Student: A tryptophan on a strand stands out in this site, beside a helical surface rich in leucine. The target is ISPpu13, a transposase Orf3 family protein from Parasutterella excrementihominis, or possibly one domain of it.

Target sequence: MERSQRERLTEELTLVLLYLTSFTEKQCPNVRMAWKTHDWTALDDLAEDGFMVPPHNRKNYTRYLTDEGVEKAKELLEQIGPSLGFKKEDWGD

Starting minibinder: SSPIEEFLKRLIKAAKSFRKERDKLVDENEDLDDDEIREKVHEELAEPLQKAVQAAMEELLDDLDDS

Co-folded model of the target and the binder:
Amino acid sequence: MERSQRERLTEELTLVLLYLTSFTEKQCPNVRMAWKTHDWTALDDLAEDGFMVPPHNRKNYTRYLTDEGVEKAKELLEQIGPSLGFKKEDWGD
Amino acid sequence: SSPIEEFLKRLIKAAKSFRKERDKLVDENEDLDDDEIREKVHEELAEPLQKAVQAAMEELLDDLDDS
């Protein structure tokens, strides 16, 4: 079944949220971690599309963003953020 | 300003505040290891933010479906 436009927008906005609140840890500085959201469909879509690593246990409150997911979030922010008056420093470490 | 743009403005601002509060929390708790800090950030900052954003996102998506 194809995803609706609502589901695709939800996935993209969820990815932006995950990235904007994401973090790294000292022992794994190249691994970008995020806080899961409460929309299981959006998380499943992100994993299916390769933007997020599928979790071993869905109840874990963290997720791992792939490099593709990070790049996609940055692309979305670059398309929209400057027109809203934001700079790159407003959306990441 | 469209509903999506307004949502994104609020999201970017809220996430910026979240990151500032997270950094403050980490700085105030340098004695905690990564697992302990992660749990603390989750409970105090991430979970409340995620609930608020989900509610706002549902409102946005409902409004867009009506247009």
């Amino acid at each position: 079944m194809e995803r609706s436009q609502r589901e695709r927008l939800t996935e993209e906005l969820t990815l932006v949220l995950l990235y904007l609140t994401s973090f790294t840890e000292k022992q794994c500085p190249n691994v970008r971690m995020a806080w899961k959201t409460h929309d299981w469909t959006a998380l499943d879509d992100l994993a299916e599309d390769g933007f997020m690593v599928p979790p071993h246990n869905r109840k874990n409150y963290t997720r791992y963003l792939t490099d593709e997911g990070v790049e996609k979030a940055k692309e979305l922010l670059e398309q929209i953020g400057p027109s809203l008056g934001f700079k790159k420093e407003d959306w990441g470490d | 300003s469209s509903p999506i743009e307004e949502f994104l403005k609020r999201l970017i601002k809220a996430a910026k505040s979240f990151r500032k509060e997270r950094d403050k929390l980490v700085d105030e708790n340098e004695d905690l290891d990564d697992d302990e800090i992660r749990e603390k950030v989750h409970e105090e900052l991430a979970e409340p933010l995620q609930k608020a954003v989900q509610a706002a996102m549902e409102e946005l998506l409902d409004d867009l479906d009506d247009s």

Tutor: That is target W35, which the binder's second helix covers while its first helix lies along the leucines. All structures and outcomes here are predictions, with no measurements behind them. Each design is compared with the baseline, the best so far.

Student: What about binder substitutions K9Y, E39Q, E47Y and Q54D? K9 rests on target L84 and F86, E47 and Q54 meet target H38, and E39 has no regular partner.

Tutor: Predicted affinity is about unchanged, so the baseline stays. Q39 reaches target Y61 and the others keep their partners, suggesting tolerant positions.

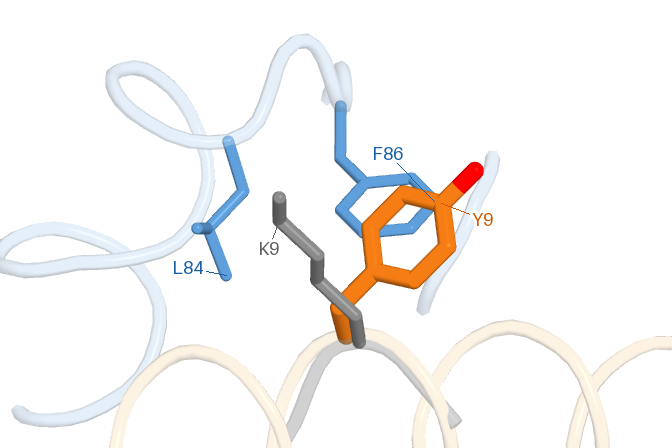
K9Y beside target L84 and F86, with the old side chain gray, the new orange and target residues blue. Only one of the repeated predictions is pictured each time, with dashes for its possible hydrogen bonds; the text follows the consensus of the predictions, so the two can differ.

Student: And E5W, L11S, Q50E and D65Q? On the target, E5 meets L84, L11 covers L17 and L20, Q50 hydrogen-bonds to W35's backbone, and D65 pairs with R6.

Tutor: This design is predicted to bind far more weakly. No reliable pose emerges, so contacts cannot explain it, though polar serine probably suits the leucines poorly.

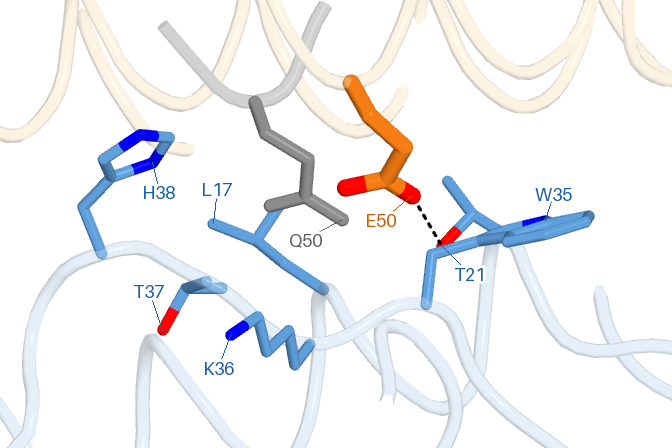
Q50E near target W35, T37 and H38.

Student: What of F7W, I12V, A15L and D34E? F7 touches target L13, I12 target L77 and F86, A15 target L20, and D34 target E25.

Tutor: Predicted affinity decreases sharply. V12 loses target L77, L15 adds T21, and neighbors lose L84 and F86. The altered sizes may unseat the first helix.

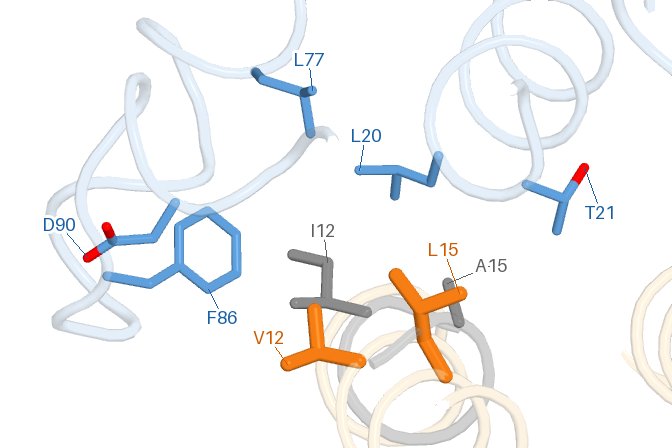
I12V and A15L near target L20, T21, L77 and F86.

Student: How about K9P, R19M, D34M and L49V? R19 hydrogen-bonds to the target backbone at L20 and D90 and leans on W91. K9 meets target L84 and F86, D34 target E25, and L49 grazes target T21.

Tutor: It underperforms badly in silico. M19 only brushes target L20, and P9 loses F86. Lost hydrogen bonds and a helix-disrupting proline are both plausible causes.

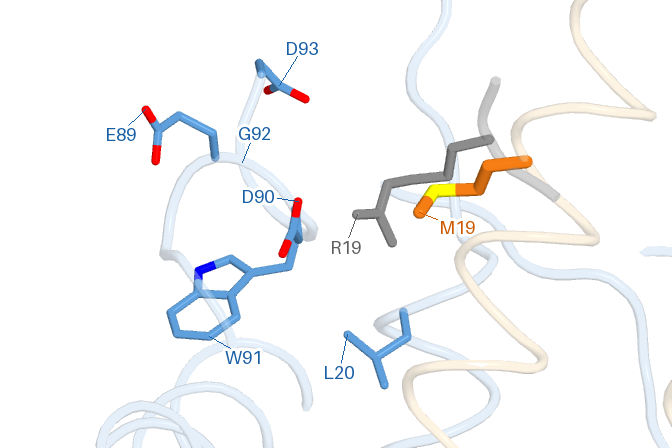
R19M near target L20, D90 and W91.

Student: Suppose L11A comes with Q50E, changing the residues against target L17 and L20, and W35 and T37?

Tutor: The pair is predicted to weaken binding. A11 scarcely reaches the leucines, while E50 hydrogen-bonds to target H38 in place of binder E47. Lost hydrophobic cover may matter, but neither substitution is isolated.

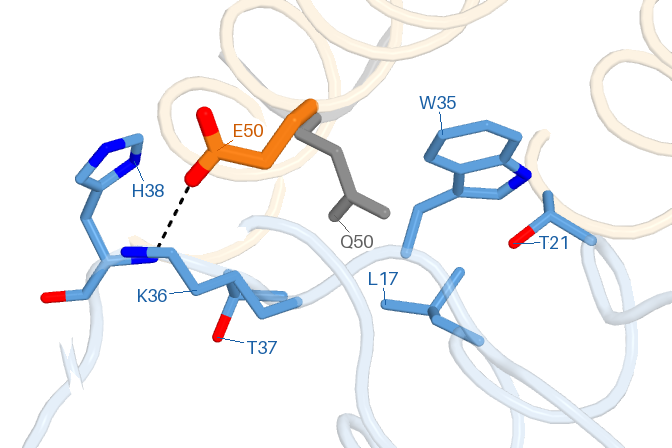
Q50E beside target W35, T37 and H38.

Student: And K13M, R19L, L60K and D62I? On the target, K13 touches F86, R19 bonds to the backbone, L60 grazes L13, and D62 pairs with R6.

Tutor: Much weaker binding is predicted. Leucine cannot make arginine's hydrogen bonds, and I62 gives up the salt bridge; both losses probably contribute.

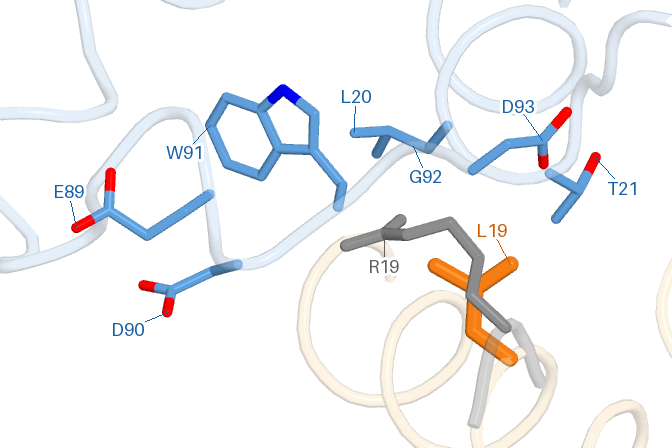
R19L near target L20, D90 and W91.

Student: What about K9R and Q50M? K9 lies against target L84 and F86; Q50 bonds to target W35's backbone and touches T37.

Tutor: This design is predicted to bind more tightly and becomes the baseline. R9 keeps the same partners, while M50 nestles against target L17 and W35. Nonpolar packing may be worth more there than the hydrogen bond, though R9 could also help.

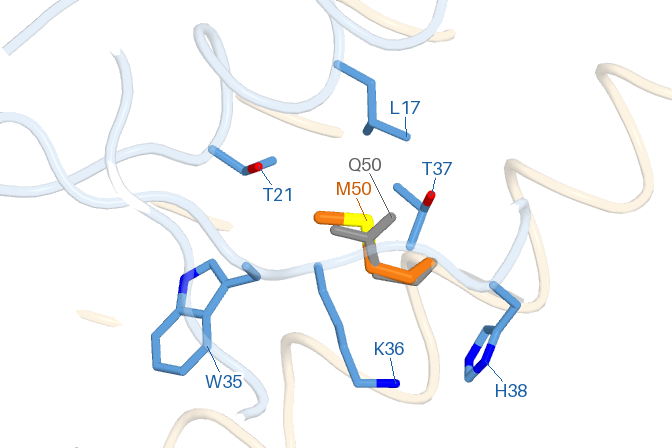
Q50M near target L17, W35 and T37.

Student: Then K13R and E58H? K13 rests on target F86, and E58 grazes target R6.

Tutor: Predicted affinity hardly moves, so neither is kept. Both new residues repeat the old contacts, apparently adding little.

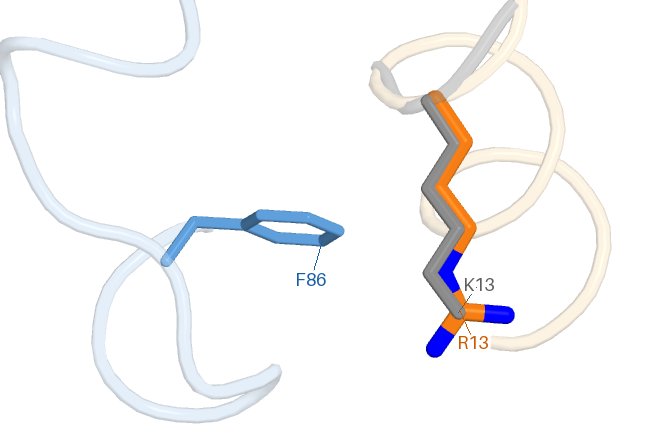
K13R beside target F86.

Student: What of I12F, K13R, K16Q and H42I? On the target, I12 meets L77 and F86, K13 meets F86, K16 pairs with D90, and H42 touches W35 and Y61.

Tutor: They are predicted to weaken binding greatly. F12 adds target L20, L84 and W91, but the salt bridge disappears, R13 leaves F86, and binder R19 loses W91. The ring may crowd out its neighbors despite its own wider contact.

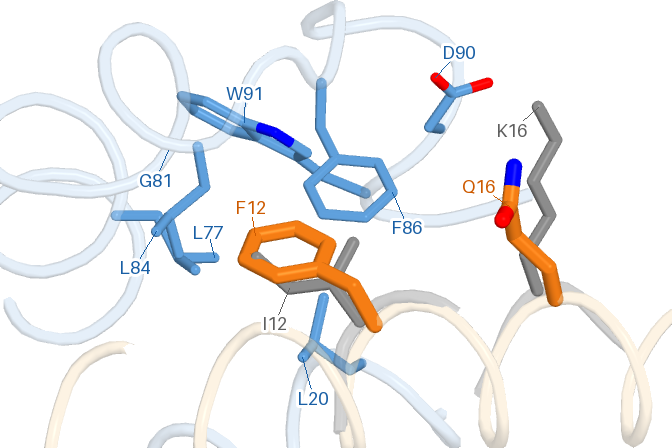
I12F and K16Q near target L77, F86, D90 and W91.

Student: And F18A, R19W, R38K and H42Y? F18, R38 and H42 surround target W35, R38 also pairs with target E25, and R19 bonds to target L20 and D90.

Tutor: Predicted affinity decreases. K38 and Y42 keep their main partners, but A18 loses contact and W19 lacks the bond to target D90. Either loss could be responsible.

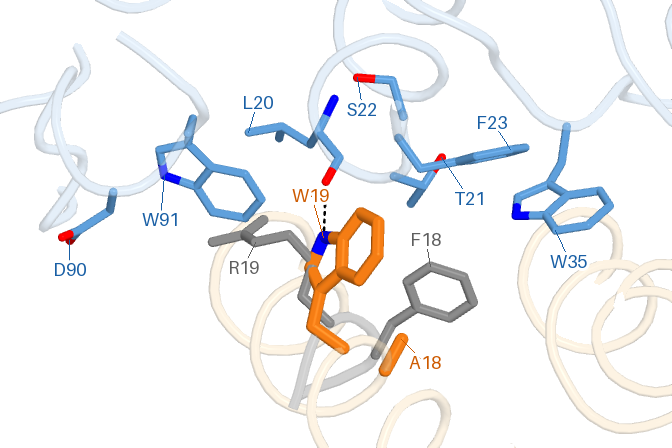
R19W and F18A near target L20, W35, D90 and W91.

Student: How do L11I, K13E, E39Q and K51E fare? On the target, L11 covers L17 and L20, K13 meets F86, E39 grazes Y61, and K51 touches H38.

Tutor: They underperform in silico. I11 loses target L20, and E51 retreats from H38. Isoleucine's branching may fit poorly, though the charge reversals could matter too.

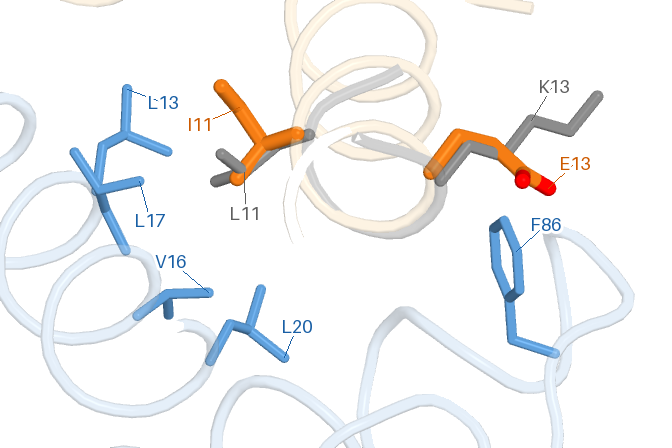
L11I and K13E near target L17, L20 and F86.

Student: What about L8M, H42A, Q54T and D65E? On the target, L8 meets L13 and I80, H42 meets W35 and Y61, Q54 grazes H38 and D39, and D65 pairs with R6.

Tutor: Predicted binding is similar, and the baseline stands. M8 trades target L13 for V16, A42 keeps its partners, and E65 retains the salt bridge, seemingly even exchanges.

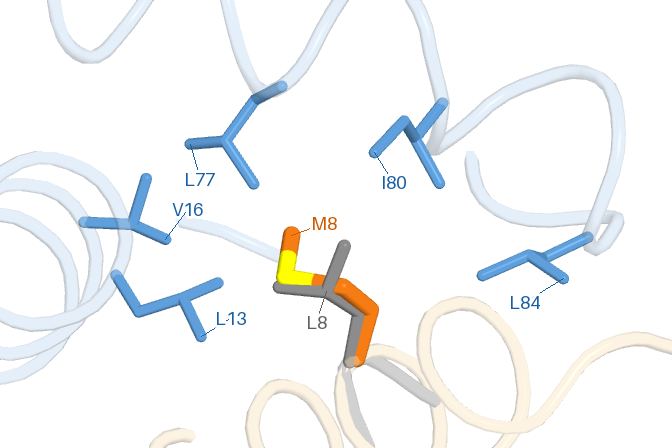
L8M near target L13, V16 and I80.

Student: And H42A with V53M? H42 borders target W35 and Y61, and V53 touches target L17.

Tutor: It ties in silico and is not adopted. Those contacts persist, suggesting both positions allow some variation in size.

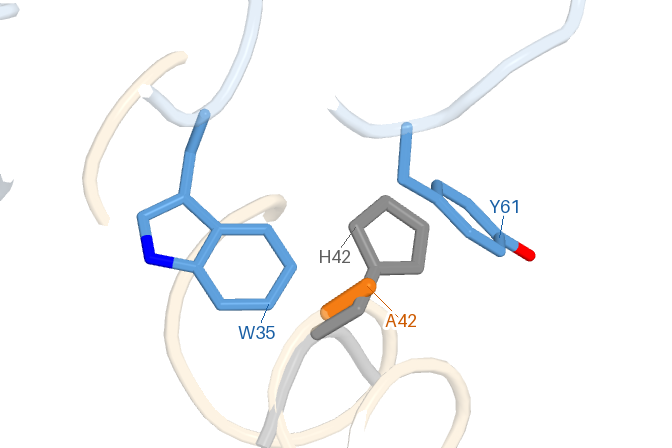
H42A beside target W35 and Y61.

Student: What of D34P, E39K, L49F and V53M? The first three original residues graze target Q27, Y61 and T21 respectively, while V53 sits on target L17.

Tutor: Predicted affinity increases, and all four enter the baseline. F49 and binder M50 now press against target T21, and M53 stays on L17. Fuller packing may help, as may removing acidic residues facing an acidic target, but no substitution can take sole credit.

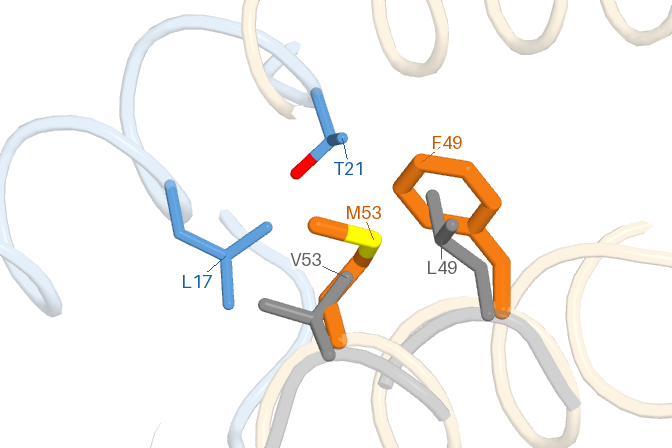
L49F and V53M beside target L17 and T21.

Student: Then E5D, K13E, R19K and L61F? On the target, E5 meets L84, K13 meets F86, R19 holds L20, D90 and W91, and L61 covers R6, L9 and T10.

Tutor: This design is predicted to bind more weakly. K19 exchanges arginine's partners for target G92's backbone, and target R6 loses its bonds to binder positions 61 and 62. Positive charge alone seems insufficient at 19.

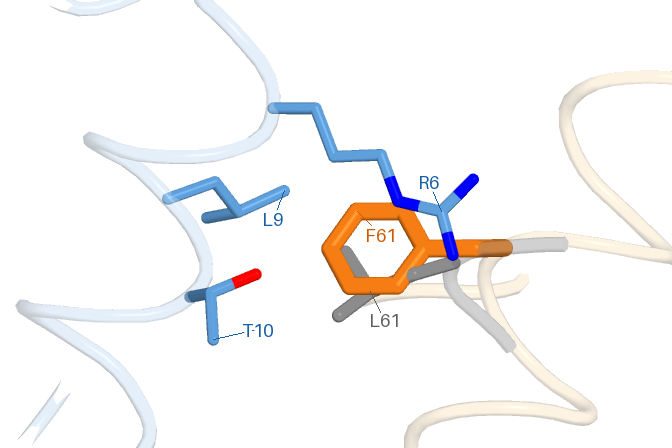
L61F beside target R6, L9 and T10.

Student: And K13R, K51I, L61I and L64I? K13 meets target F86, L61 covers target R6, L9 and T10, and K51 and L64 skim target H38 and L9 respectively.

Tutor: Predicted affinity holds level, leaving the baseline in place. I61 loses target T10 and the backbone hydrogen bond, while I51 settles onto target H38, perhaps compensating.

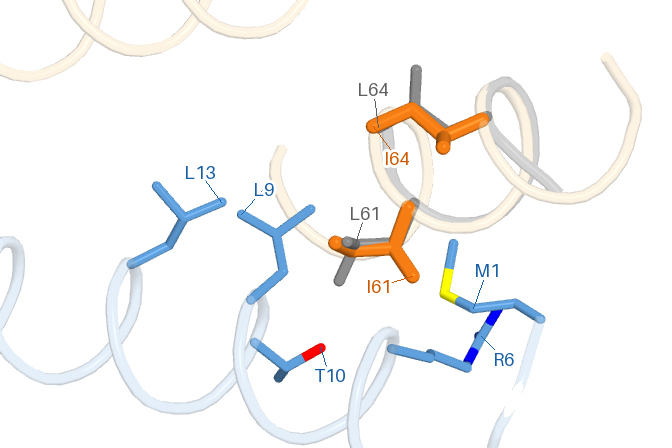
L61I and L64I near target R6, L9 and T10.

Student: What about K13R with D66A? K13 touches target F86, and D66 has no lasting contact.

Tutor: No real change is predicted, so neither is retained. R13 stays on F86, and A66 remains outside the interface.

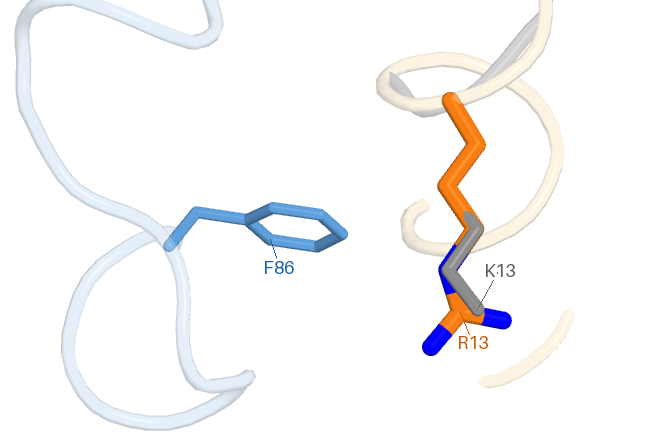
K13R next to target F86.

Student: And K13R, again at target F86, with D35E, where the aspartate has no regular partner?

Tutor: It roughly matches the baseline in silico without replacing it. R13 keeps F86, and E35 brushes target Y61, probably too lightly to matter.

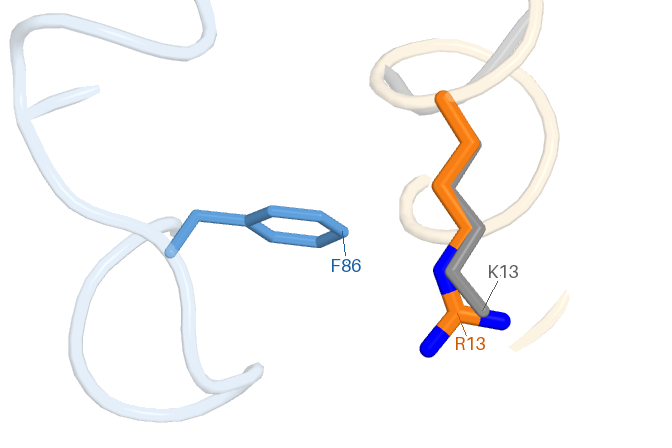
K13R with target F86.

Student: How about I4V, L11F, K13R and K51R? On the target, I4 grazes L9, L11 covers L17 and L20, K13 meets F86, and K51 skims H38.

Tutor: These are predicted to weaken binding. R51 hydrogen-bonds to target H38, but F11 loses target L20 and binder F7 loses L13. Shape at 11 appears to matter beyond hydrophobicity.

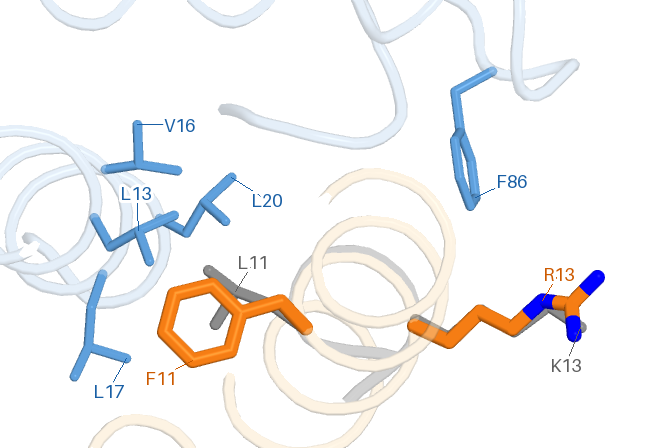
L11F and K13R near target L13, L17, L20 and F86.

Student: Which design is best overall?

Tutor: The one carrying K9R, D34P, E39K, L49F, Q50M and V53M. It has a confidently modelled interface and is predicted to bind far more tightly than the start.

Final sequence: SSPIEEFLRRLIKAAKSFRKERDKLVDENEDLDPDEIRKKVHEELAEPFMKAMQAAMEELLDDLDDS

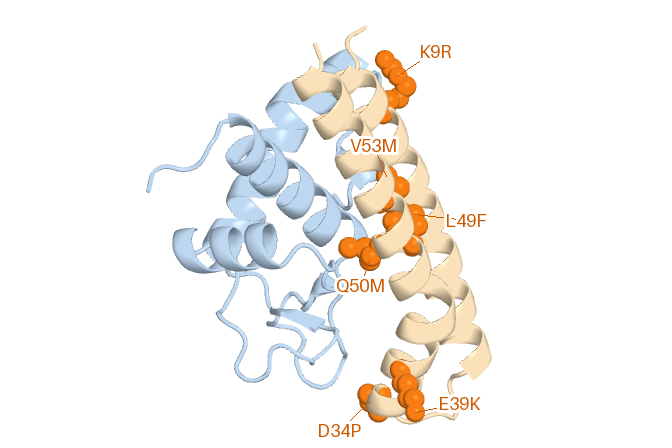
The final complex, with the target pale blue, the binder pale orange and side chains that differ from the start as orange spheres.

Student: So what does this target want from a binder?

Tutor: The predictions favor a closely fitted hydrophobic face with polar anchors around it. On the first helix, that means leucine at 11 across target L17 and L20, isoleucine at 12 against L77 and F86, a small residue at 15, and phenylalanine at 18 beside W35. On the second, they favor generous nonpolar side chains, F49, M50 and M53, over target L17, T21 and W35. Arginine at 19 supplies hydrogen bonds to the target backbone, while binder K16 pairs with target D90, R38 with target E25, and D62 and D65 with target R6.

Because the substitutions come in groups, these preferences are inferences. Binder positions 42, 54 and 66 look tolerant. The predictions disfavor replacing L11 or R19, resizing I12, stripping the ring from F18, and putting glutamate at 13 or 50 or proline within the first helix.